Student: The target is a bacterial HD domain-containing protein, with this sequence: MDPMTLIPDSRLAAAATELVRDTTSDLVYHHSRRVHLFGALRGRALGLAFDPELLYVGAMFHDLGLGEKHRTSGRRFEVDGAEEAAAFLRAQGADEDAVRRVWTAIALHTTPGIPAFMEPEVALVTAGVEYDVLGIGYDDPTAVTPEDRAAIVAAHPRPDFKRRILAAFTEGIAPRPDTTFGNVKADVLRHFVPGFTAGDFVTTIRESSWPE

The starting binder is: SPEDFPEFIEDPERARRFLEQIARAYPEAGKDPNSPYVQWLRQLIEYYRERGDEEGARMVEEFLRRYLSQ

Co-folded model of the target and the binder:
Amino acid sequence: MDPMTLIPDSRLAAAATELVRDTTSDLVYHHSRRVHLFGALRGRALGLAFDPELLYVGAMFHDLGLGEKHRTSGRRFEVDGAEEAAAFLRAQGADEDAVRRVWTAIALHTTPGIPAFMEPEVALVTAGVEYDVLGIGYDDPTAVTPEDRAAIVAAHPRPDFKRRILAAFTEGIAPRPDTTFGNVKADVLRHFVPGFTAGDFVTTIRESSWPE
Amino acid sequence: SPEDFPEFIEDPERARRFLEQIARAYPEAGKDPNSPYVQWLRQLIEYYRERGDEEGARMVEEFLRRYLSQ
Repeated sequence: MDPMTLIPDSRLAAAATELVRDTTSDLVYHHSRRVHLFGALRGRALGLAFDPELLYVGAMFHDLGLGEKHRTSGRRFEVDGAEEAAAFLRAQGADEDAVRRVWTAIALHTTPGIPAFMEPEVALVTAGVEYDVLGIGYDDPTAVTPEDRAAIVAAHPRPDFKRRILAAFTEGIAPRPDTTFGNVKADVLRHFVPGFTAGDFVTTIRESSWPE
Repeated sequence: SPEDFPEFIEDPERARRFLEQIARAYPEAGKDPNSPYVQWLRQLIEYYRERGDEEGARMVEEFLRRYLSQ
């Protein structure tokens, strides 16, 4: 099977592709395409009933909040991307349940261990991200065969991806260090932003204004 | 290091905007000439010079000078 046939062939999908091409780097664009494809393959292998168009919008918008336009928002970049996807879907006439599912998929895509318990589109955006960024599932050919992976990477290359994606995370997140509390984003800033000090949940409890 | 961010530091205008964003997010770092942020800016100046990008180097020097003045 040609995994590229898993990209929706619709006006909504084409509009999402155009918007993301216009507002993200080649790195983020190709990454987002791979996230959809890996997520869709996993959803099919598990027999999940997911909406391919909602999965695609979730995948295509999931890193849009890393863009320069959003860096001064003071919000988590996942929320910025989720808000853009919500606005896009509303403009396309999607109902609020579809909007909520995609918003949630994007908002939680850096939160391990929770999306898997939610709607298929929420779970599968995260599964695709974890496959492409963390290699989770890489050595298990059940959902994504080596043949499908090779075809996806040929269509959407990932040159020097490990370093470049860390750089993109840093560029998009470093201006808003307060948005990293309790999340893996703090690890990125700890490694790459010399002035960053991570929040500490235990210290916050201990030093609160409560006398006890 | 500067080598970890080649795409945006190879575009001096994008790099300048990033530095402005960082200065806003870490206001105390520019006030200490020994802070890790100031040390990183010095490394970025060297990165540009080693590659012959004197415009980039001068941009960062001007930025650093501004943020070292209280």

Tutor: All the structures and binding effects we discuss are computed, and none is measured.

Student: The first trial mutates the binder from R to H at position 14, R to M at position 17 and P to K at position 36. What happens?

Tutor: Binding is predicted to weaken, so the starting binder remains the working design. In its second helix, R14 forms a salt bridge with the target's E171, and R17 with the target's E68, while its P36 rests against the target's P194. The variant cannot be placed reliably. Removing those positive charges is a plausible cause, but the mutations are not separated.

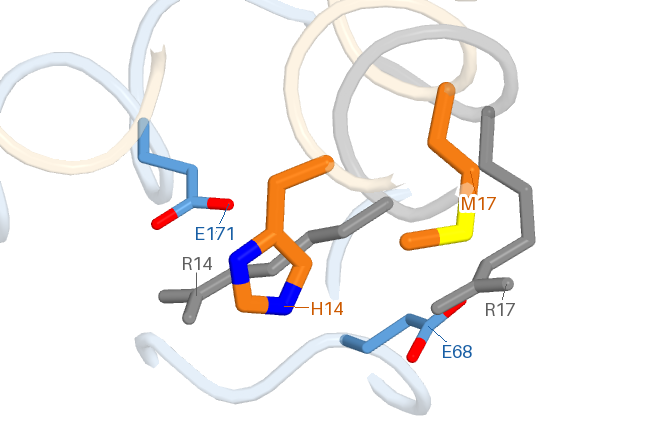
R to H at position 14 and R to M at position 17, with old side chains in gray, new ones in orange and the target's E68 and E171 in blue. Dashes in these pictures mark polar contacts in a single prediction; a bond that most other predictions lack is treated as absent in the text.

Student: What about P to E at position 36 alone?

Tutor: The modelled interface is about as good as before, and the mutation is not kept. Glutamate here, in the fourth helix, only grazes the target's P194, so the proline's closer contact seems dispensable.

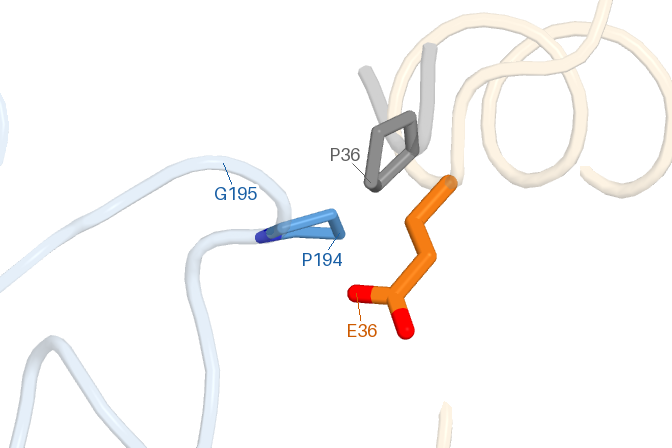
P to E at position 36, with the target's P194 and G195.

Student: And F to Y at position 5, F to E at position 8 and P to D at position 36?

Tutor: These are predicted to weaken binding and are dropped. The binder's F5, in a loop, has no consistent contact at this stage, but F8 in its first helix lies against the target's E171. The variant's position is uncertain, though exchanging that ring for an acid could bring two negative charges together.

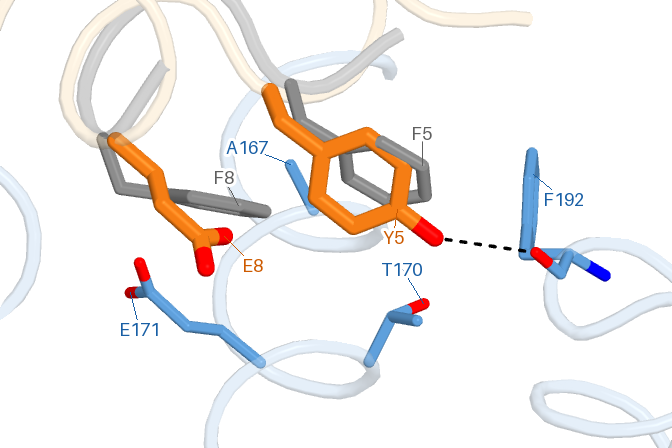
F to Y at position 5 and F to E at position 8, with the target's A167, T170, E171 and F192.

Student: Suppose F to Y at position 5 comes with F to K at position 8 and P to I at position 36.

Tutor: The modelled interface deteriorates sharply, and the working design stands. Lysine might in principle pair with the target's E171, yet no dependable bound structure emerges. Both charges now appear in losing variants, hinting that the binder's F8 matters for its ring, although the shared tyrosine could also be responsible.

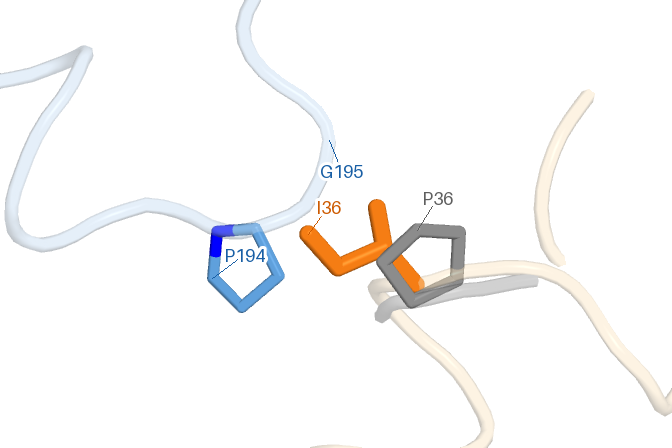
P to I at position 36, laid onto the earlier design's pose, with the target's P194 and G195.

Student: How about F to G at position 8, R to E at position 17 and R to Q at position 24?

Tutor: Binding is predicted to weaken greatly, so none is kept. Glycine removes the ring beside the target's E171, and glutamate replaces the salt bridge to its E68 with likely repulsion. The binder's R24 only brushes the target's T72, making it a lesser suspect. With no trustworthy placement for the variant, these are inferences.

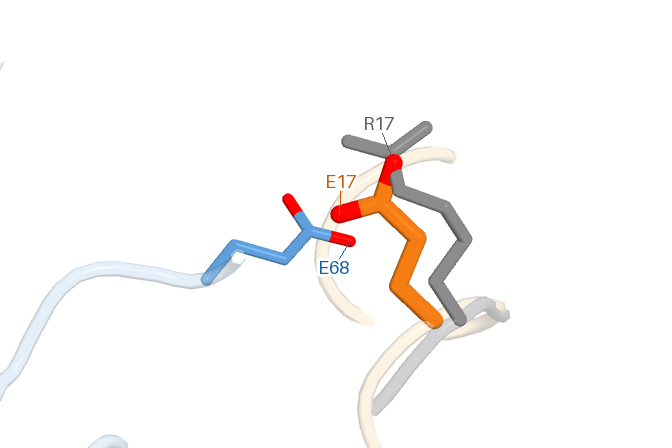
R to E at position 17, laid onto the earlier design's pose, with the target's E68.

Student: What does Y to M at position 37 do?

Tutor: It is predicted to strengthen binding greatly, and it enters the working design. Tyrosine in this fourth-helix position skims the target's P194, and methionine skims both V193 and P194. Elsewhere, the binder's D4 gains a backbone hydrogen bond to the target's R163. Such light contacts hardly explain the gain, but a flexible nonpolar chain may fit beside this loop better than a rigid ring.

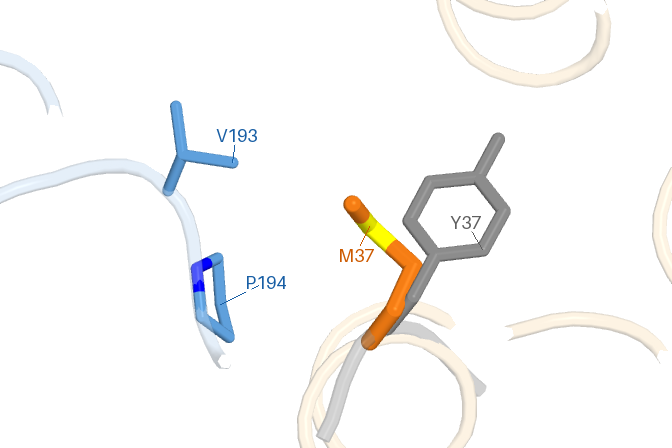
Y to M at position 37, with the target's V193 and P194.

Student: Next come P to Y at position 6, R to E at position 14 and R to E at position 24.

Tutor: The modelled interface deteriorates badly, and all are discarded. In the working design, P6 rests against the target's R163, R14 pairs with its E171, and R24 lightly meets its T72. The variant has no credible docking position. Reversing the charge facing E171 probably hurts, though its share is unknown.

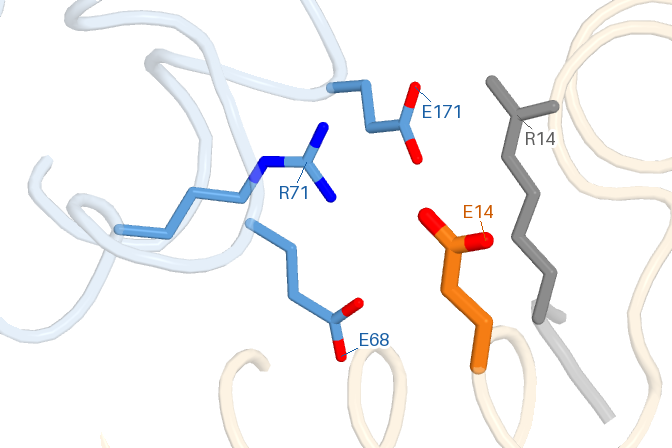
R to E at position 14, with the target's E68, R71 and E171.

Student: What follows from Y to Q at position 26, P to A at position 36 and M to V at position 37?

Tutor: A large weakening of binding is predicted, so the working design stays. The binder's Y26, in a loop, hydrogen-bonds to the backbone of the target's A174 and nestles against A174, P177 and V193. Glutamine instead bonds to the backbone of P194 and lies against G195. Alanine loosens contact with the target's P194 and G195, valine presses against P194, and the whole binder shifts. Losing the ring that spans the nonpolar patch may contribute, but it is not tested alone.

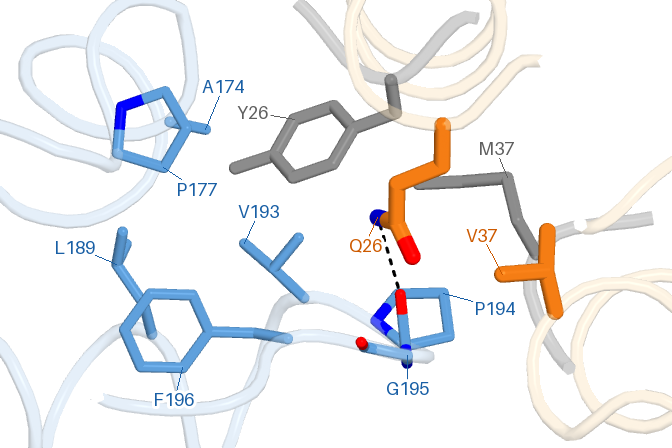
Y to Q at position 26 and M to V at position 37, with target residues including A174, P177, V193 and P194.

Student: And E to D at position 7, Q to L at position 21 and Q to R at position 43?

Tutor: The modelled interface improves, and all three are carried forward. The shorter acid at position 7 keeps the salt bridge to the target's R164 but loses the one to R163. Like the glutamine before it, the binder's L21 meets the target's R71 and P175, while position 43 stays off the target. Leucine may better suit the proline ring and the arginine's nonpolar stem, but credit belongs to the set.

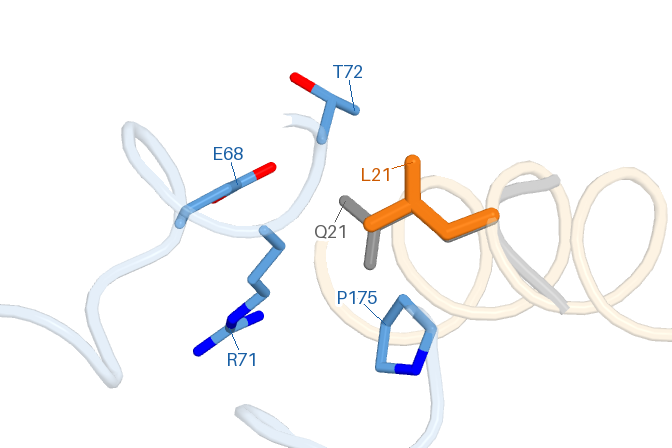
Q to L at position 21, with the target's E68, R71, T72 and P175.

Student: What about F to L at position 18, Y to N at position 26 and M to Y at position 37?

Tutor: These are predicted to weaken binding severely and are left behind. The binder's F18 covers the target's E171, A174 and P175, next to the patch under Y26. Smaller side chains probably cover that surface poorly, and position 37 reverts to the less favored tyrosine. The variant's placement is too uncertain to say more.

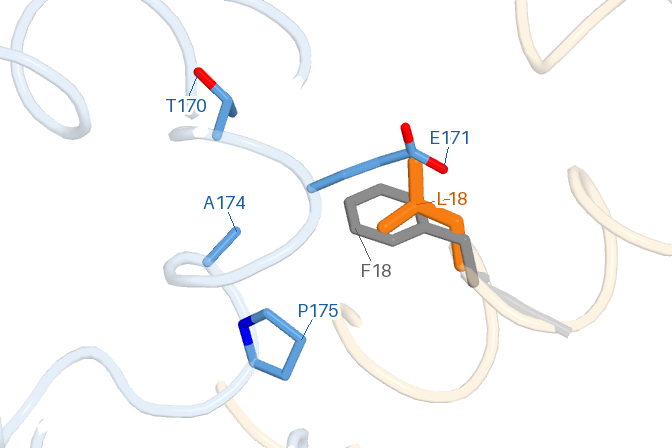
F to L at position 18, laid onto the earlier design's pose, with the target's T170, E171, A174 and P175.

Student: How does P to D at position 6 fare?

Tutor: The modelled interface deteriorates greatly, so proline stays. It rests against the target's R163, whereas aspartate makes no lasting contact despite its complementary charge. The binder's D7 also loses its salt bridge to the target's R164, and R17 no longer lies closely against the target's E68. Proline's rigid ring may position the first helix, which would also fit the earlier loss involving tyrosine here.

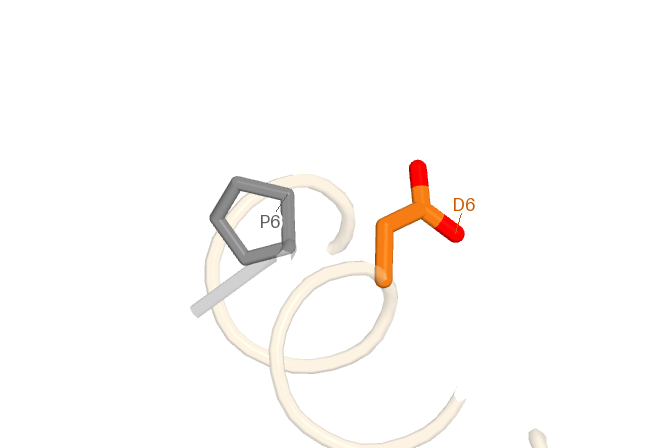
P to D at position 6, with the old binder laid onto the new pose and no target residue near enough to draw.

Student: And M to L at position 37?

Tutor: Predicted binding is essentially unchanged, and methionine is retained. Leucine grazes only the target's P194, without V193, while the binder's I22 gains contact with the target's A174. Either aliphatic chain seems to serve, so sulfur is probably not required.

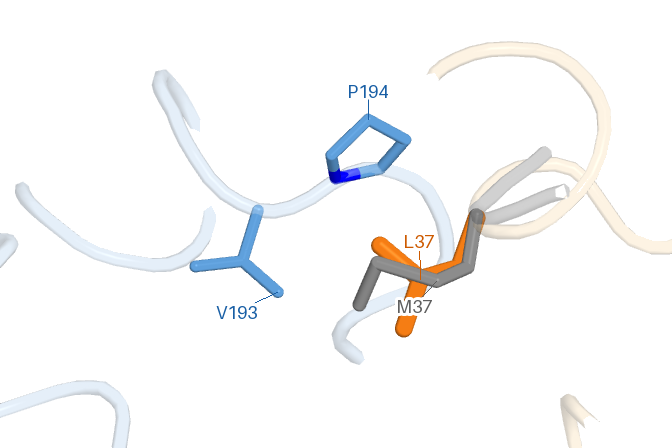
M to L at position 37, with the target's V193 and P194.

Student: What happens with A to F at position 15, Q to R at position 39 and L to W at position 44?

Tutor: Binding is predicted to strengthen markedly, and all three join the working design. None of these positions, in the second and fourth helices, consistently contacts the target before or after. The only addition brings the binder's D7 near the target's like-charged E171, so contacts do not explain the gain. The larger side chains might brace the binder's own fold.

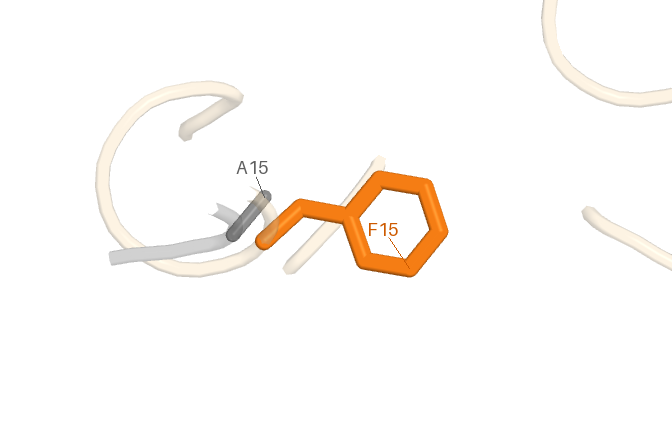
A to F at position 15, with no target residue near enough to draw.

Student: Take S to N at position 35, M to Y at position 37 and R to Q at position 43.

Tutor: The modelled interface deteriorates steeply, leaving the working design as it is. Asparagine in the binder's loop brushes the target's G195, where serine makes no regular contact. Tyrosine skims P194 but misses V193, and position 43 remains away from the target. The binder's Y26 and P36 also lose close contact with the target's A174 and G195, respectively. This agrees with tyrosine being poorer at position 37, though the other mutations may contribute.

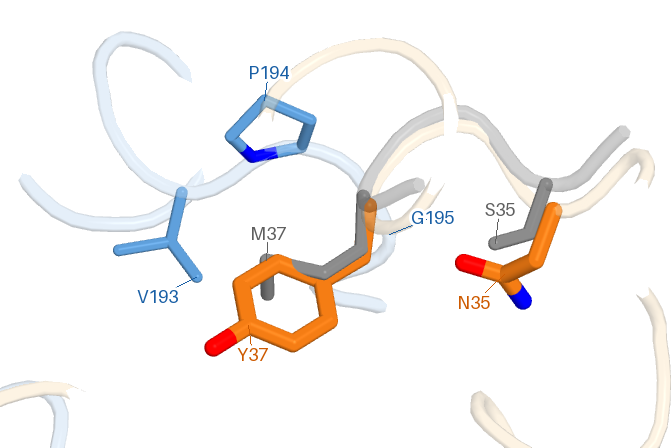
S to N at position 35 and M to Y at position 37, with the target's V193, P194 and G195.

Student: And L to Q at position 21, R to Q at position 39 and W to L at position 44?

Tutor: These reversions are predicted to weaken binding substantially and are not adopted. Glutamine keeps leucine's contact with the target's P175 but loses R71, and the binder's P6 parts from the target's R164. Positions 39 and 44 still do not engage the target. The binder's F15 is present throughout, so it cannot sustain the gains without at least one of the reverted residues.

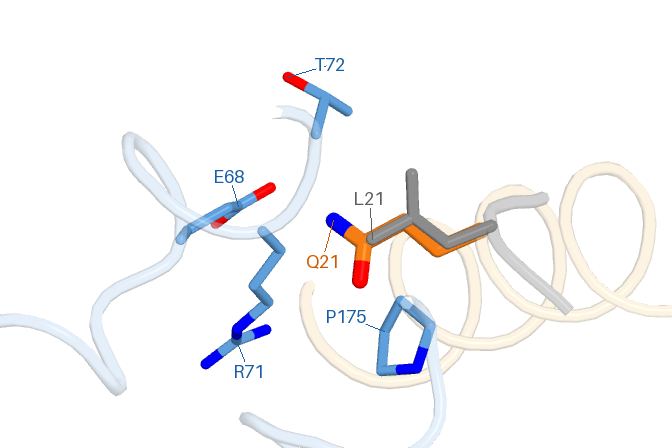
L to Q at position 21, with the target's E68, R71, T72 and P175.

Student: Which design is best overall?

Tutor: The working design, which differs from the start by D7, F15, L21, M37, R39, R43 and W44. It is predicted to bind far more strongly, with a confidently modelled interface. Its sequence is: SPEDFPDFIEDPERFRRFLELIARAYPEAGKDPNSPMVRWLRRWIEYYRERGDEEGARMVEEFLRRYLSQ

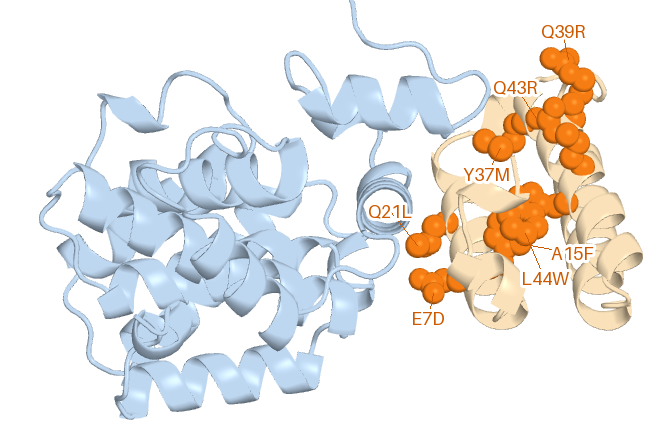
The final complex, with the target in pale blue, the binder in pale orange and side chains that differ from the start as orange spheres.

Student: So what does this target want from a binder?

Tutor: The predictions favor nonpolar coverage of the target's A174, P175, P177 and V193, supplied by the binder's F18, L21, A25 and Y26, with the tyrosine also hydrogen-bonding to the backbone. They favor positive side chains at binder positions 14 and 17, facing the target's E171 and E68, and an acid at 7, facing its R164. Nearby, the binder's F5 and F8 lay rings against the target's helix from A167 to E171, and the binder's P36 and W40 meet the target's P194.

The clearest evidence, from single mutations, supports proline at binder position 6 and methionine or leucine at 37, while 36 tolerates glutamate. Positions away from the interface also count, since F15, R39 and W44 help as a group.

The predictions disfavor aspartate at 6 and tyrosine at 37. On the less certain evidence of combined mutations, they also disfavor acids at 14 or 17 and removing the rings at 8, 18 or 26.